Interviewer: The target is a phosphopantetheine binding protein from Rhodobacterales: MTDYSAQIIEAICEIDETRSPGSLGPQTRFEADLGFDSGSFIELFLILEETVEGFTLGSARLAPEDFSTIQALSDFIVRRMIELRVAA

The starting nanobody, numbered sequentially along the chain, is: DVQLVESGGGLVHPGGSLRLSCAASGRTDSIKVMGWFRQAPGKDREFVAAIHWIGGVTYYADSVQGRFTISRDNDKNSVYLQMNSLKPEDTAVYYCAAKESVIRPRRPEEYDYWGRGTQVTVSS

Folding the sequences together gives this model.
């Protein structure tokens, strides 16, 4: 619940099978280090919505800094999960 | 239960084009990915193309990249494969497939539903 880095790393490895989990860390940048484009981010969020129980992006406000690094995206998902629980 | 029905196969000369269709019916609400696989005589079934039902992310085998285009029509629960610049090596039975997960769209063992296939023959 408090950290989704493992699920994010697994999703990255699904998107790009040439990556190993050990090559990825909290400071890894999706665009600069991994070469993600808009299609890659769409695929990433679809995978995460399936693998992170209860998570949906929906109408959430997503700023560029929220998906800059693996840690930033994990922090965003934590905040989003809190929002989703409160809105119930 | 989901039923998949392929159509549009046939005989075509090298360099020609064909458009395959696959209509899904039944309990289609849970489908997340649809794709095309092909099997030539004496060979294993191989991945051709897939598309996410939501978001429209597409995948292609290297051997068809730039020649084949997968598309979808959500209103008709259908996917299409436009095949251009056809080669004799594209000769195969083409199978439509669908899965309830977005994970591993290229792996045939991950697909839940399969059509009966349609023959594509590229020959002079």
């Amino acid at each position: 619940m408090t950290d989704y880095s493992a699920q994010i790393i697994e999703a990255i490895c699904e998107i790009d099978e040439t990556r190993s989990p050990g090559s990825l860390g909290p400071q890894t940048r999706f665009e600069a280090d991994l070469g993600f484009d808009s299609g890659s981010f769409i695929e990433l969020f679809l995978i995460l919505e399936e693998t992170v129980e209860g998570f949906t992006l929906g109408s959430a406000r997503l700023a560029p800094e929220d998906f800059s690094t693996i840690q930033a995206l994990s922090d965003f998902i934590v905040r989003r999960m809190i929002e989703l629980r409160v809105a119930a | 239960d989901v039923q998949l029905v392929e159509s549009g196969g046939g005989l075509v000369h090298p360099g020609g084009s064909l458009r395959l269709s696959c209509a899904a019916s039944g309990r289609t609400d849970s489908i997340k990915v649809m794709g095309w696989f092909r099997q030539a005589p004496g060979k294993d079934r191989e991945f051709v193309a897939a598309i996410h039902w939501i978001g429209g992310v597409t995948y292609y085998a290297d051997s068809v990249q730039g020649r084949f285009t997968i598309s979808r029509d959500n209103d008709k629960n259908s996917v299409y494969l436009q095949m251009n610049s056809l080669k004799p090596e594209d000769t195969a039975v083409y199978y439509c497939a669908a899965k309830e997960s977005v994970i591993r769209p290229r792996r045939p063992e991950e697909y839940d539903y399969w059509g009966r296939g349609t023959q594509v023959t590229v020959s002079s």

Designer: All structures and binding effects here are inferred by computation rather than observed.

Interviewer: Characterise the binding outcome of I103R, in the binder's CDR3.

Designer: Predicted binding improves greatly. The old isoleucine packs against the target's I47. Arginine keeps that contact, adds packing on T51 and forms salt bridges with the target's E10 and E14. Its long stem and charged tip seem to suit a helical surface where hydrophobic and acidic residues meet. Elsewhere on the binder, V102 gains contact with L46 and R107 pairs with E17, while V57 leaves E43. This design becomes the template, the best so far, on which further replacements are made.

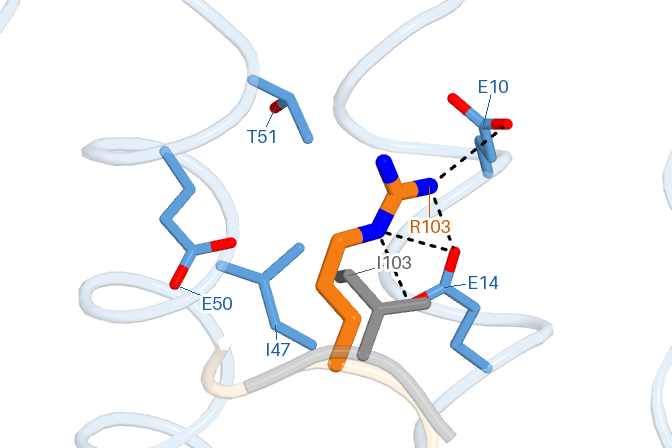
I103R beside target residues E10, E14, I47, E50 and T51, with the old side chain gray, the new one orange and the target's residues blue. Each close-up shows one of several predicted models, with close polar atoms joined by dashes; some don't hold up in repeat predictions, and the text doesn't count them.

Interviewer: Does V102S, next door, disrupt association with the target?

Designer: Yes, association is predicted to weaken. Valine lies against the target's L46, I47 and E50. Serine keeps the backbone hydrogen bond to E50 and adds another hydrogen bond to it, but loses the packing. The polar contact apparently cannot make up for uncovering that hydrophobic patch, so V102 stays.

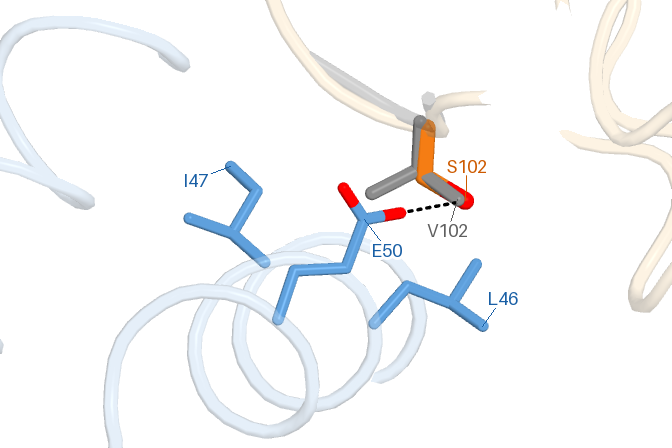
V102S with target residues L46, I47 and E50.

Interviewer: What does R103L do to binding?

Designer: It weakens predicted binding. Leucine packs on the target's E14 and I47, but gives up the salt bridges and the contact with T51. The binder's V57 regains E43 and R104 makes a backbone hydrogen bond to E14, while V102 loses L46. Hydrophobic packing alone seems to do only part of arginine's job.

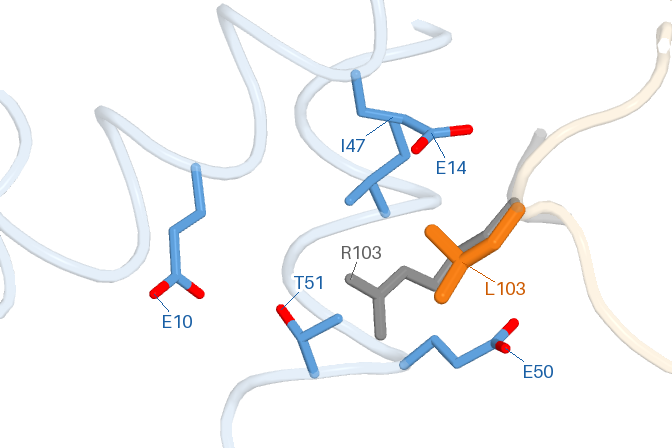
R103L with target residues E10, E14, I47, E50 and T51.

Interviewer: How would you characterise G55L/R103K, which changes both CDR2 and CDR3?

Designer: Predicted binding is severely impaired. In the template, G55 only grazes the target's I42, while R103 bridges to E10 and E14. This design yields no reliable bound structure, so I can't describe new contacts or divide the blame between the replacements.

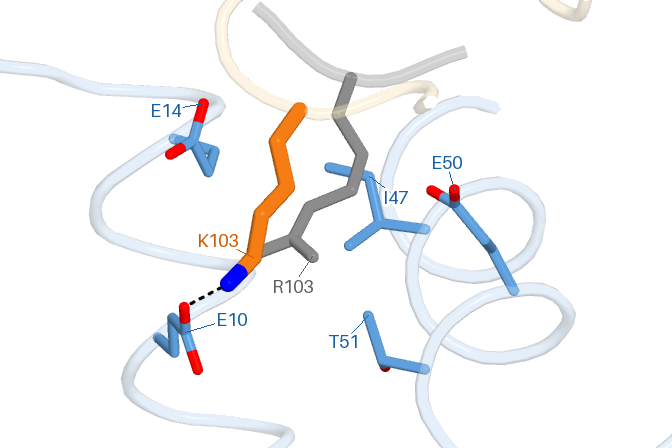
The R103K replacement of G55L/R103K, with target residues E10, E14, I47, E50 and T51.

Interviewer: Does G55P disrupt association?

Designer: No, predicted association is essentially unaffected. Glycine's faint touch on the target's I42 gives way to a proline with no consistent contact. Proline restricts the backbone, but this spot at the edge of the interface appears to tolerate it. With nothing gained, the template keeps glycine.

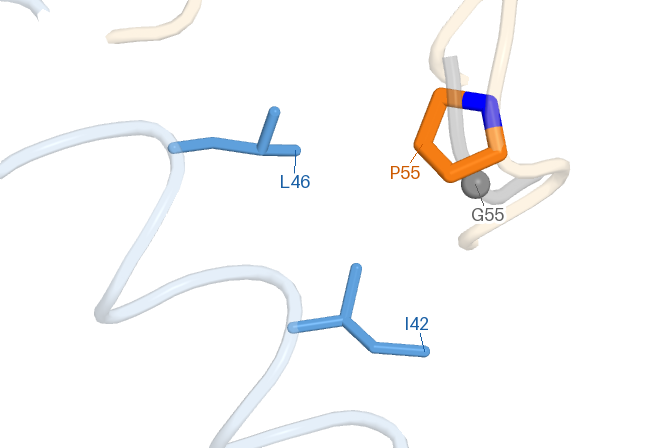
G55P with target residues I42 and L46.

Interviewer: What does R103H do?

Designer: It sharply weakens predicted binding. Histidine hydrogen-bonds to the target's E14 and E50 and packs on E14, and the binder's R104 adds a backbone hydrogen bond to E14. But arginine's salt bridges are gone, as is its packing on I47 and T51. Shorter and mostly uncharged, histidine probably cannot serve the acidic and hydrophobic parts together.

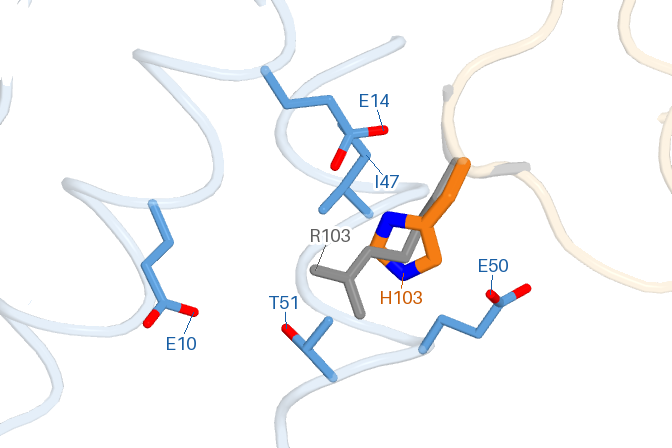
R103H with target residues E10, E14, I47, E50 and T51.

Interviewer: Characterise the outcome of V57R, in CDR2.

Designer: Binding is predicted to be impaired. Valine packs on the target's I42. Arginine instead lies against G39 and E43 and forms a salt bridge with E43. The binder's R103 gains packing on E14, but H52 loses L46. I infer that the hydrophobic contacts given up are worth more than the new charge pair, even on this acidic surface.

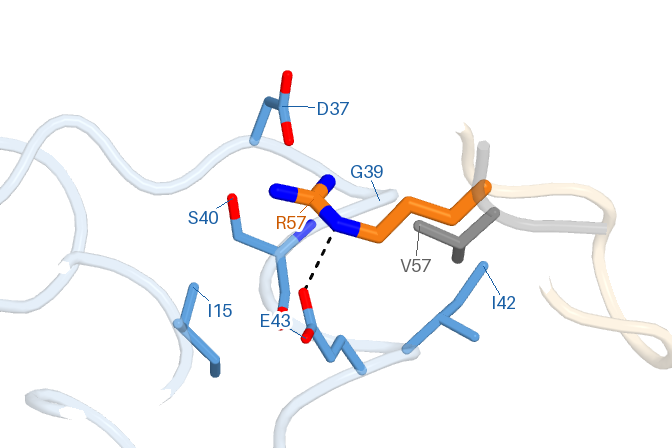
V57R with target residues including G39, I42 and E43.

Interviewer: Does R103K on its own disrupt association?

Designer: Yes, the predicted disruption is large. Lysine keeps the positive charge, yet merely packs on the target's E14, without the salt bridges or the contacts with I47 and T51. Arginine's broad, flat tip offers more hydrogen bonds and more packing surface, which may be why charge alone falls short. This replacement could be enough to explain the earlier G55L/R103K result.

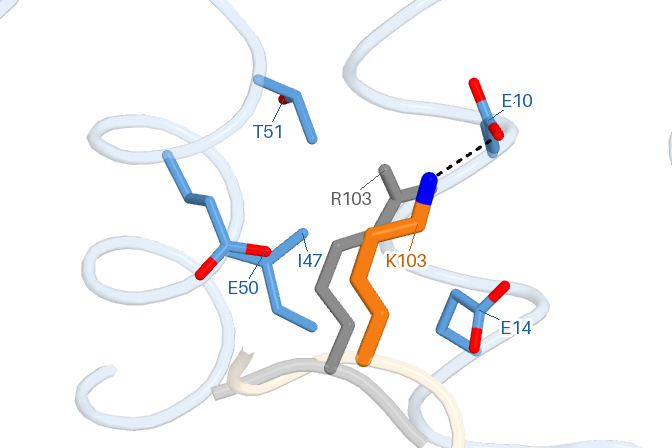
R103K with target residues E10, E14, I47, E50 and T51.

Interviewer: What does S101R/R103W, both in CDR3, do to binding?

Designer: Predicted binding becomes much weaker. In the template, S101 hydrogen-bonds to the target's E50 and R103 pairs with E10 and E14. No dependable bound arrangement emerges for the new design. Crowding or the loss of charge at 103 could be responsible, but neither replacement is isolated.

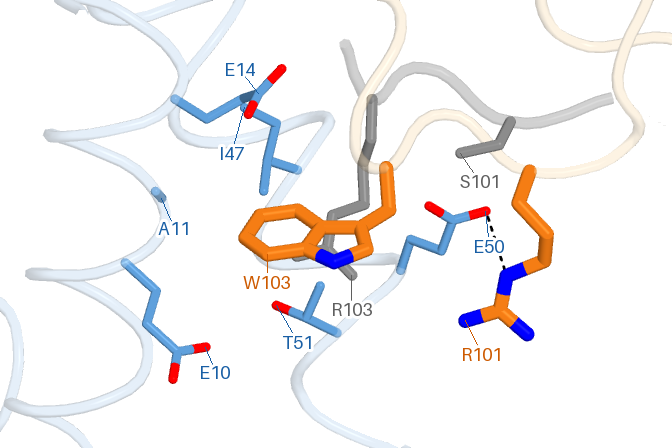
S101R/R103W with target residues including E10, E14, I47 and E50.

Interviewer: And how would you characterise V102S/R103G?

Designer: Modelled binding is greatly impaired, and the binder's placement is too uncertain to read contacts from. The design removes both side chains that cover the target's I47, along with the charge facing E10 and E14. V102S is already unfavorable alone, and glycine plausibly deepens the loss.

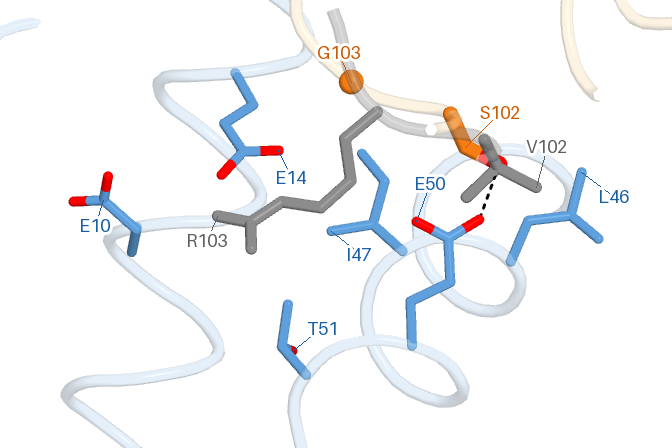
V102S/R103G with target residues E10, E14, L46, I47, E50 and T51.

Interviewer: Does H52E, in CDR2, disrupt association?

Designer: Yes, severely, according to the prediction. Histidine rests on the target's L46, whereas the glutamate design has no trustworthy bound structure. A negative charge would be a poor partner for leucine and might be repelled by the target's nearby E43, though there are no contacts to confirm that.

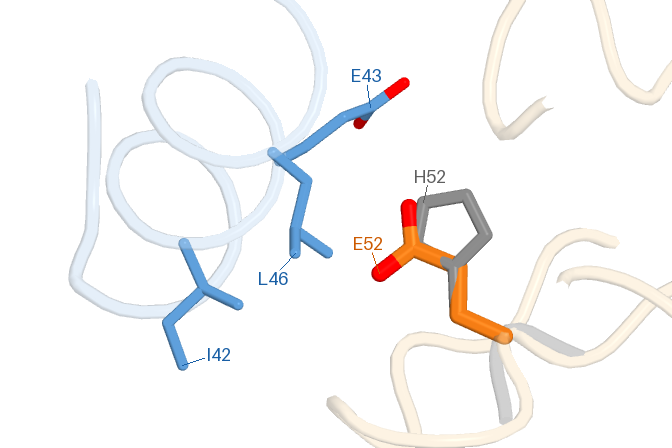
H52E with target residues I42, E43 and L46.

Interviewer: What does Y59F, also in CDR2, do?

Designer: Nothing notable; predicted binding holds steady. Tyrosine packs on the target's E43 and hydrogen-bonds to it. Phenylalanine lacks the hydroxyl and keeps only the packing, which suggests the hydrogen bond contributes little. The template is unchanged.

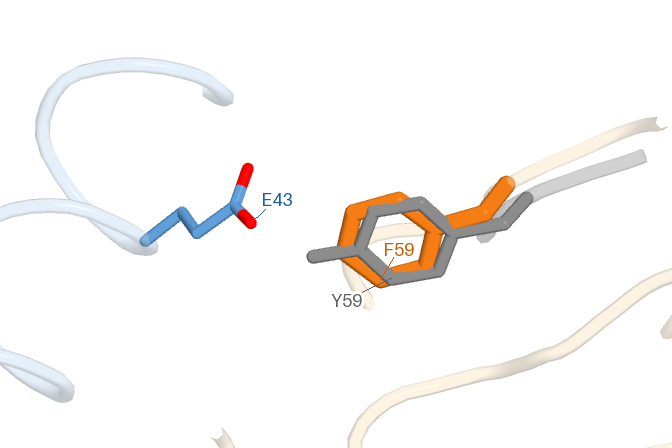
Y59F with target residue E43.

Interviewer: Characterise the outcome of K32N, in CDR1.

Designer: Impaired binding is predicted. Lysine forms a salt bridge with the target's E50, while the shorter, neutral asparagine makes no lasting contact. The binder's R103 picks up packing on E50, but that apparently doesn't replace the charge pair, so K32 stays.

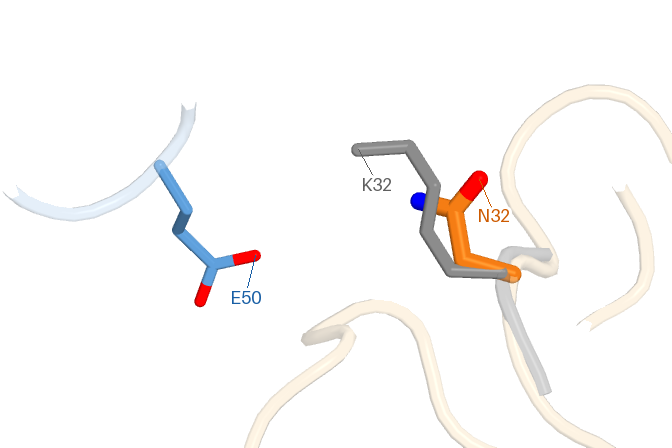
K32N with target residue E50.

Interviewer: Does V57I/Y59K disrupt association?

Designer: No, association is predicted to improve. Isoleucine keeps valine's packing on the target's I42 and extends it to E43. Lysine trades tyrosine's hydrogen bond and packing for a salt bridge with E43. The binder's H52 loses its contact with L46. Unlike V57R, this pair supplies a charge for E43 while keeping I42 covered, which may explain the gain, although neither replacement can be credited separately. The design becomes the template, carrying I103R, V57I and Y59K.

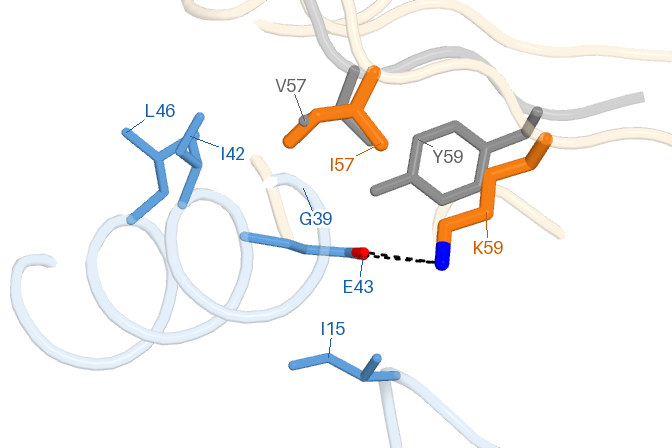
V57I/Y59K with target residues including I42, E43 and L46.

Interviewer: What does G55P/R103K do to that template?

Designer: It greatly weakens predicted binding. Proline packs on the target's I42, which glycine hardly reaches. Lysine this time keeps the salt bridges to E10 and E14 and packs on E14 and T51, but misses I47. The binder's H52 regains L46 and I57 loses E43. These modest shifts don't fully explain so large a drop. The single replacements on the earlier template point toward lysine as the cause.

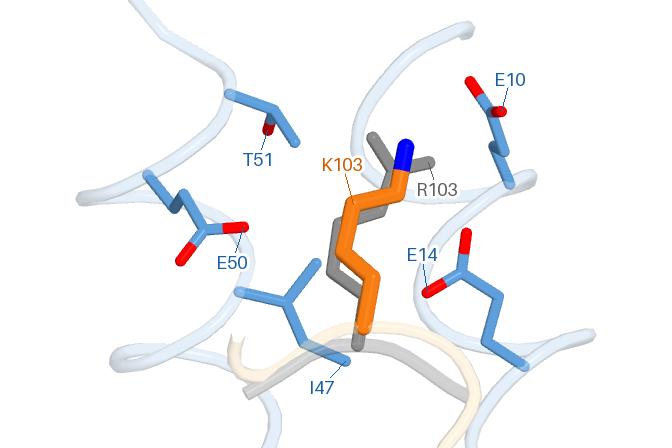
The R103K replacement of G55P/R103K, with target residues E10, E14, I47, E50 and T51.

Interviewer: Characterise the outcome of S101Q/R103E.

Designer: Expected binding is heavily impaired, with no credible docked arrangement. The design replaces the serine that bonds to the target's E50 and reverses the charge facing E10 and E14. Repulsion among glutamates is a likely contributor, but glutamine's share is unknown.

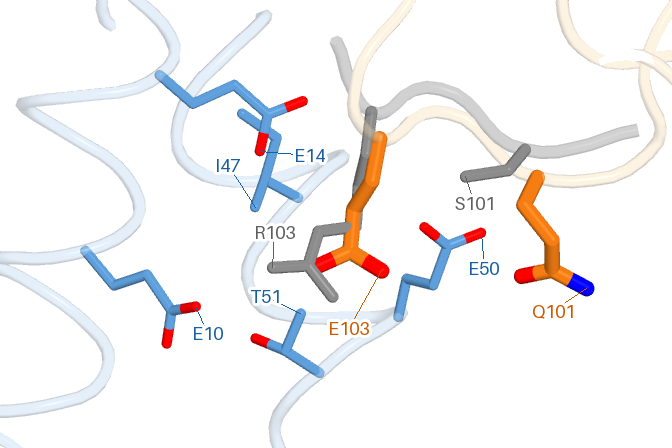
S101Q/R103E with target residues E10, E14, I47, E50 and T51.

Interviewer: Does R103H/R104N, in CDR3, disrupt association?

Designer: Yes, a major disruption is predicted. Histidine hydrogen-bonds to the target's E14 and T51 and packs on E14 and E50, without arginine's salt bridges or its hold on I47. At 104, asparagine still packs on E14 and makes a backbone hydrogen bond to it, but that salt bridge goes too. The binder's R106 takes over E17 from R107, and H52 leaves E43. Neutral contacts seem a poor substitute here, though R103H is so costly alone that I can't judge R104N.

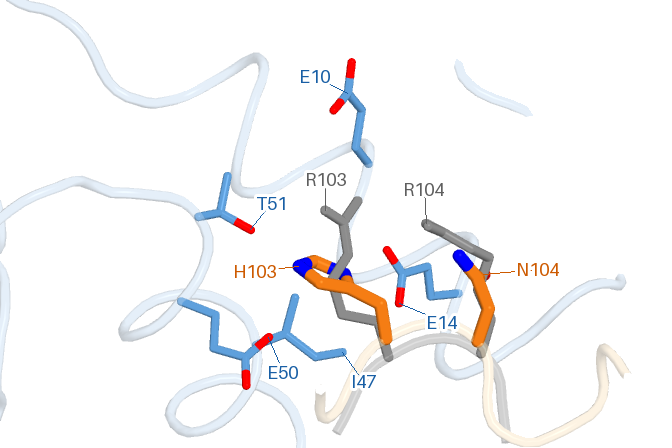
R103H/R104N with target residues E10, E14, I47, E50 and T51.

Interviewer: What does S101T/V102A do?

Designer: It weakens predicted binding. Threonine only brushes the target's E50, where serine makes a hydrogen bond. Alanine keeps the backbone bond to E50 but loses valine's packing on L46, I47 and E50. The binder's R104 gains a salt bridge with E10, apparently without compensating. The lost packing echoes V102S, though either replacement may contribute, and neither is kept.

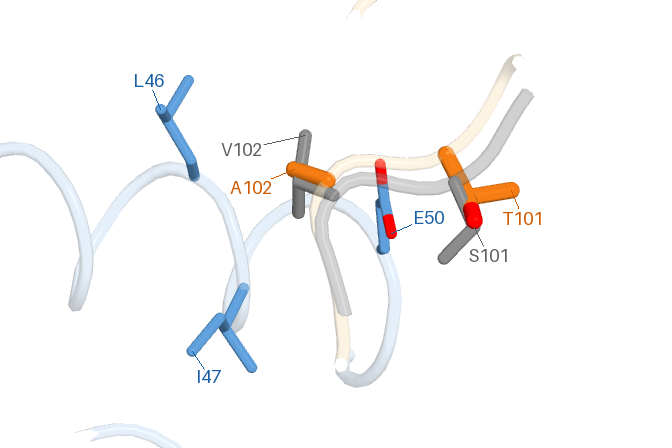
S101T/V102A with target residues L46, I47 and E50.

Interviewer: Which design is best overall?

Designer: V57I/Y59K/I103R, which has a confidently modelled interface and is predicted to bind far better than the start: DVQLVESGGGLVHPGGSLRLSCAASGRTDSIKVMGWFRQAPGKDREFVAAIHWIGGITKYADSVQGRFTISRDNDKNSVYLQMNSLKPEDTAVYYCAAKESVRRPRRPEEYDYWGRGTQVTVSS

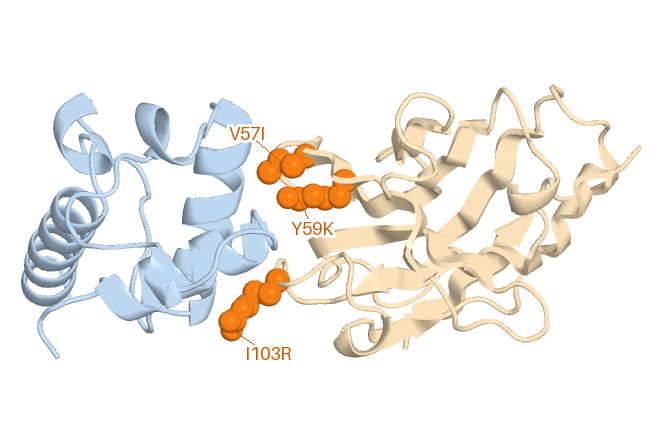
The whole final complex, with the target pale blue, the binder pale orange and side chains that differ from the start as orange spheres.

Interviewer: What does this target want from a binder?

Designer: The predictions favor positive charges facing its glutamates, together with close packing on I42, L46 and I47. Above all, they favor arginine at binder position 103, which pairs with E10 and E14 while lying on I47 and T51. Beside it, valine at 102 covers L46 and I47, and lysine at 32 engages E50. In CDR2, they favor a branched hydrophobic residue at 57 against I42, combined with lysine at 59 for E43.

The binder's S101 bonds to E50, R104 and R107 pair with E14 and E17, and I54 packs on L46, though their individual worth is untested. Proline at 55 and phenylalanine at 59 appear tolerated without benefit.

The predictions argue against acidic side chains at this interface, particularly at 52, against smaller residues at 102, and against trading hydrophobic packing for a polar contact. They also disfavor every alternative tried to arginine at 103, even lysine.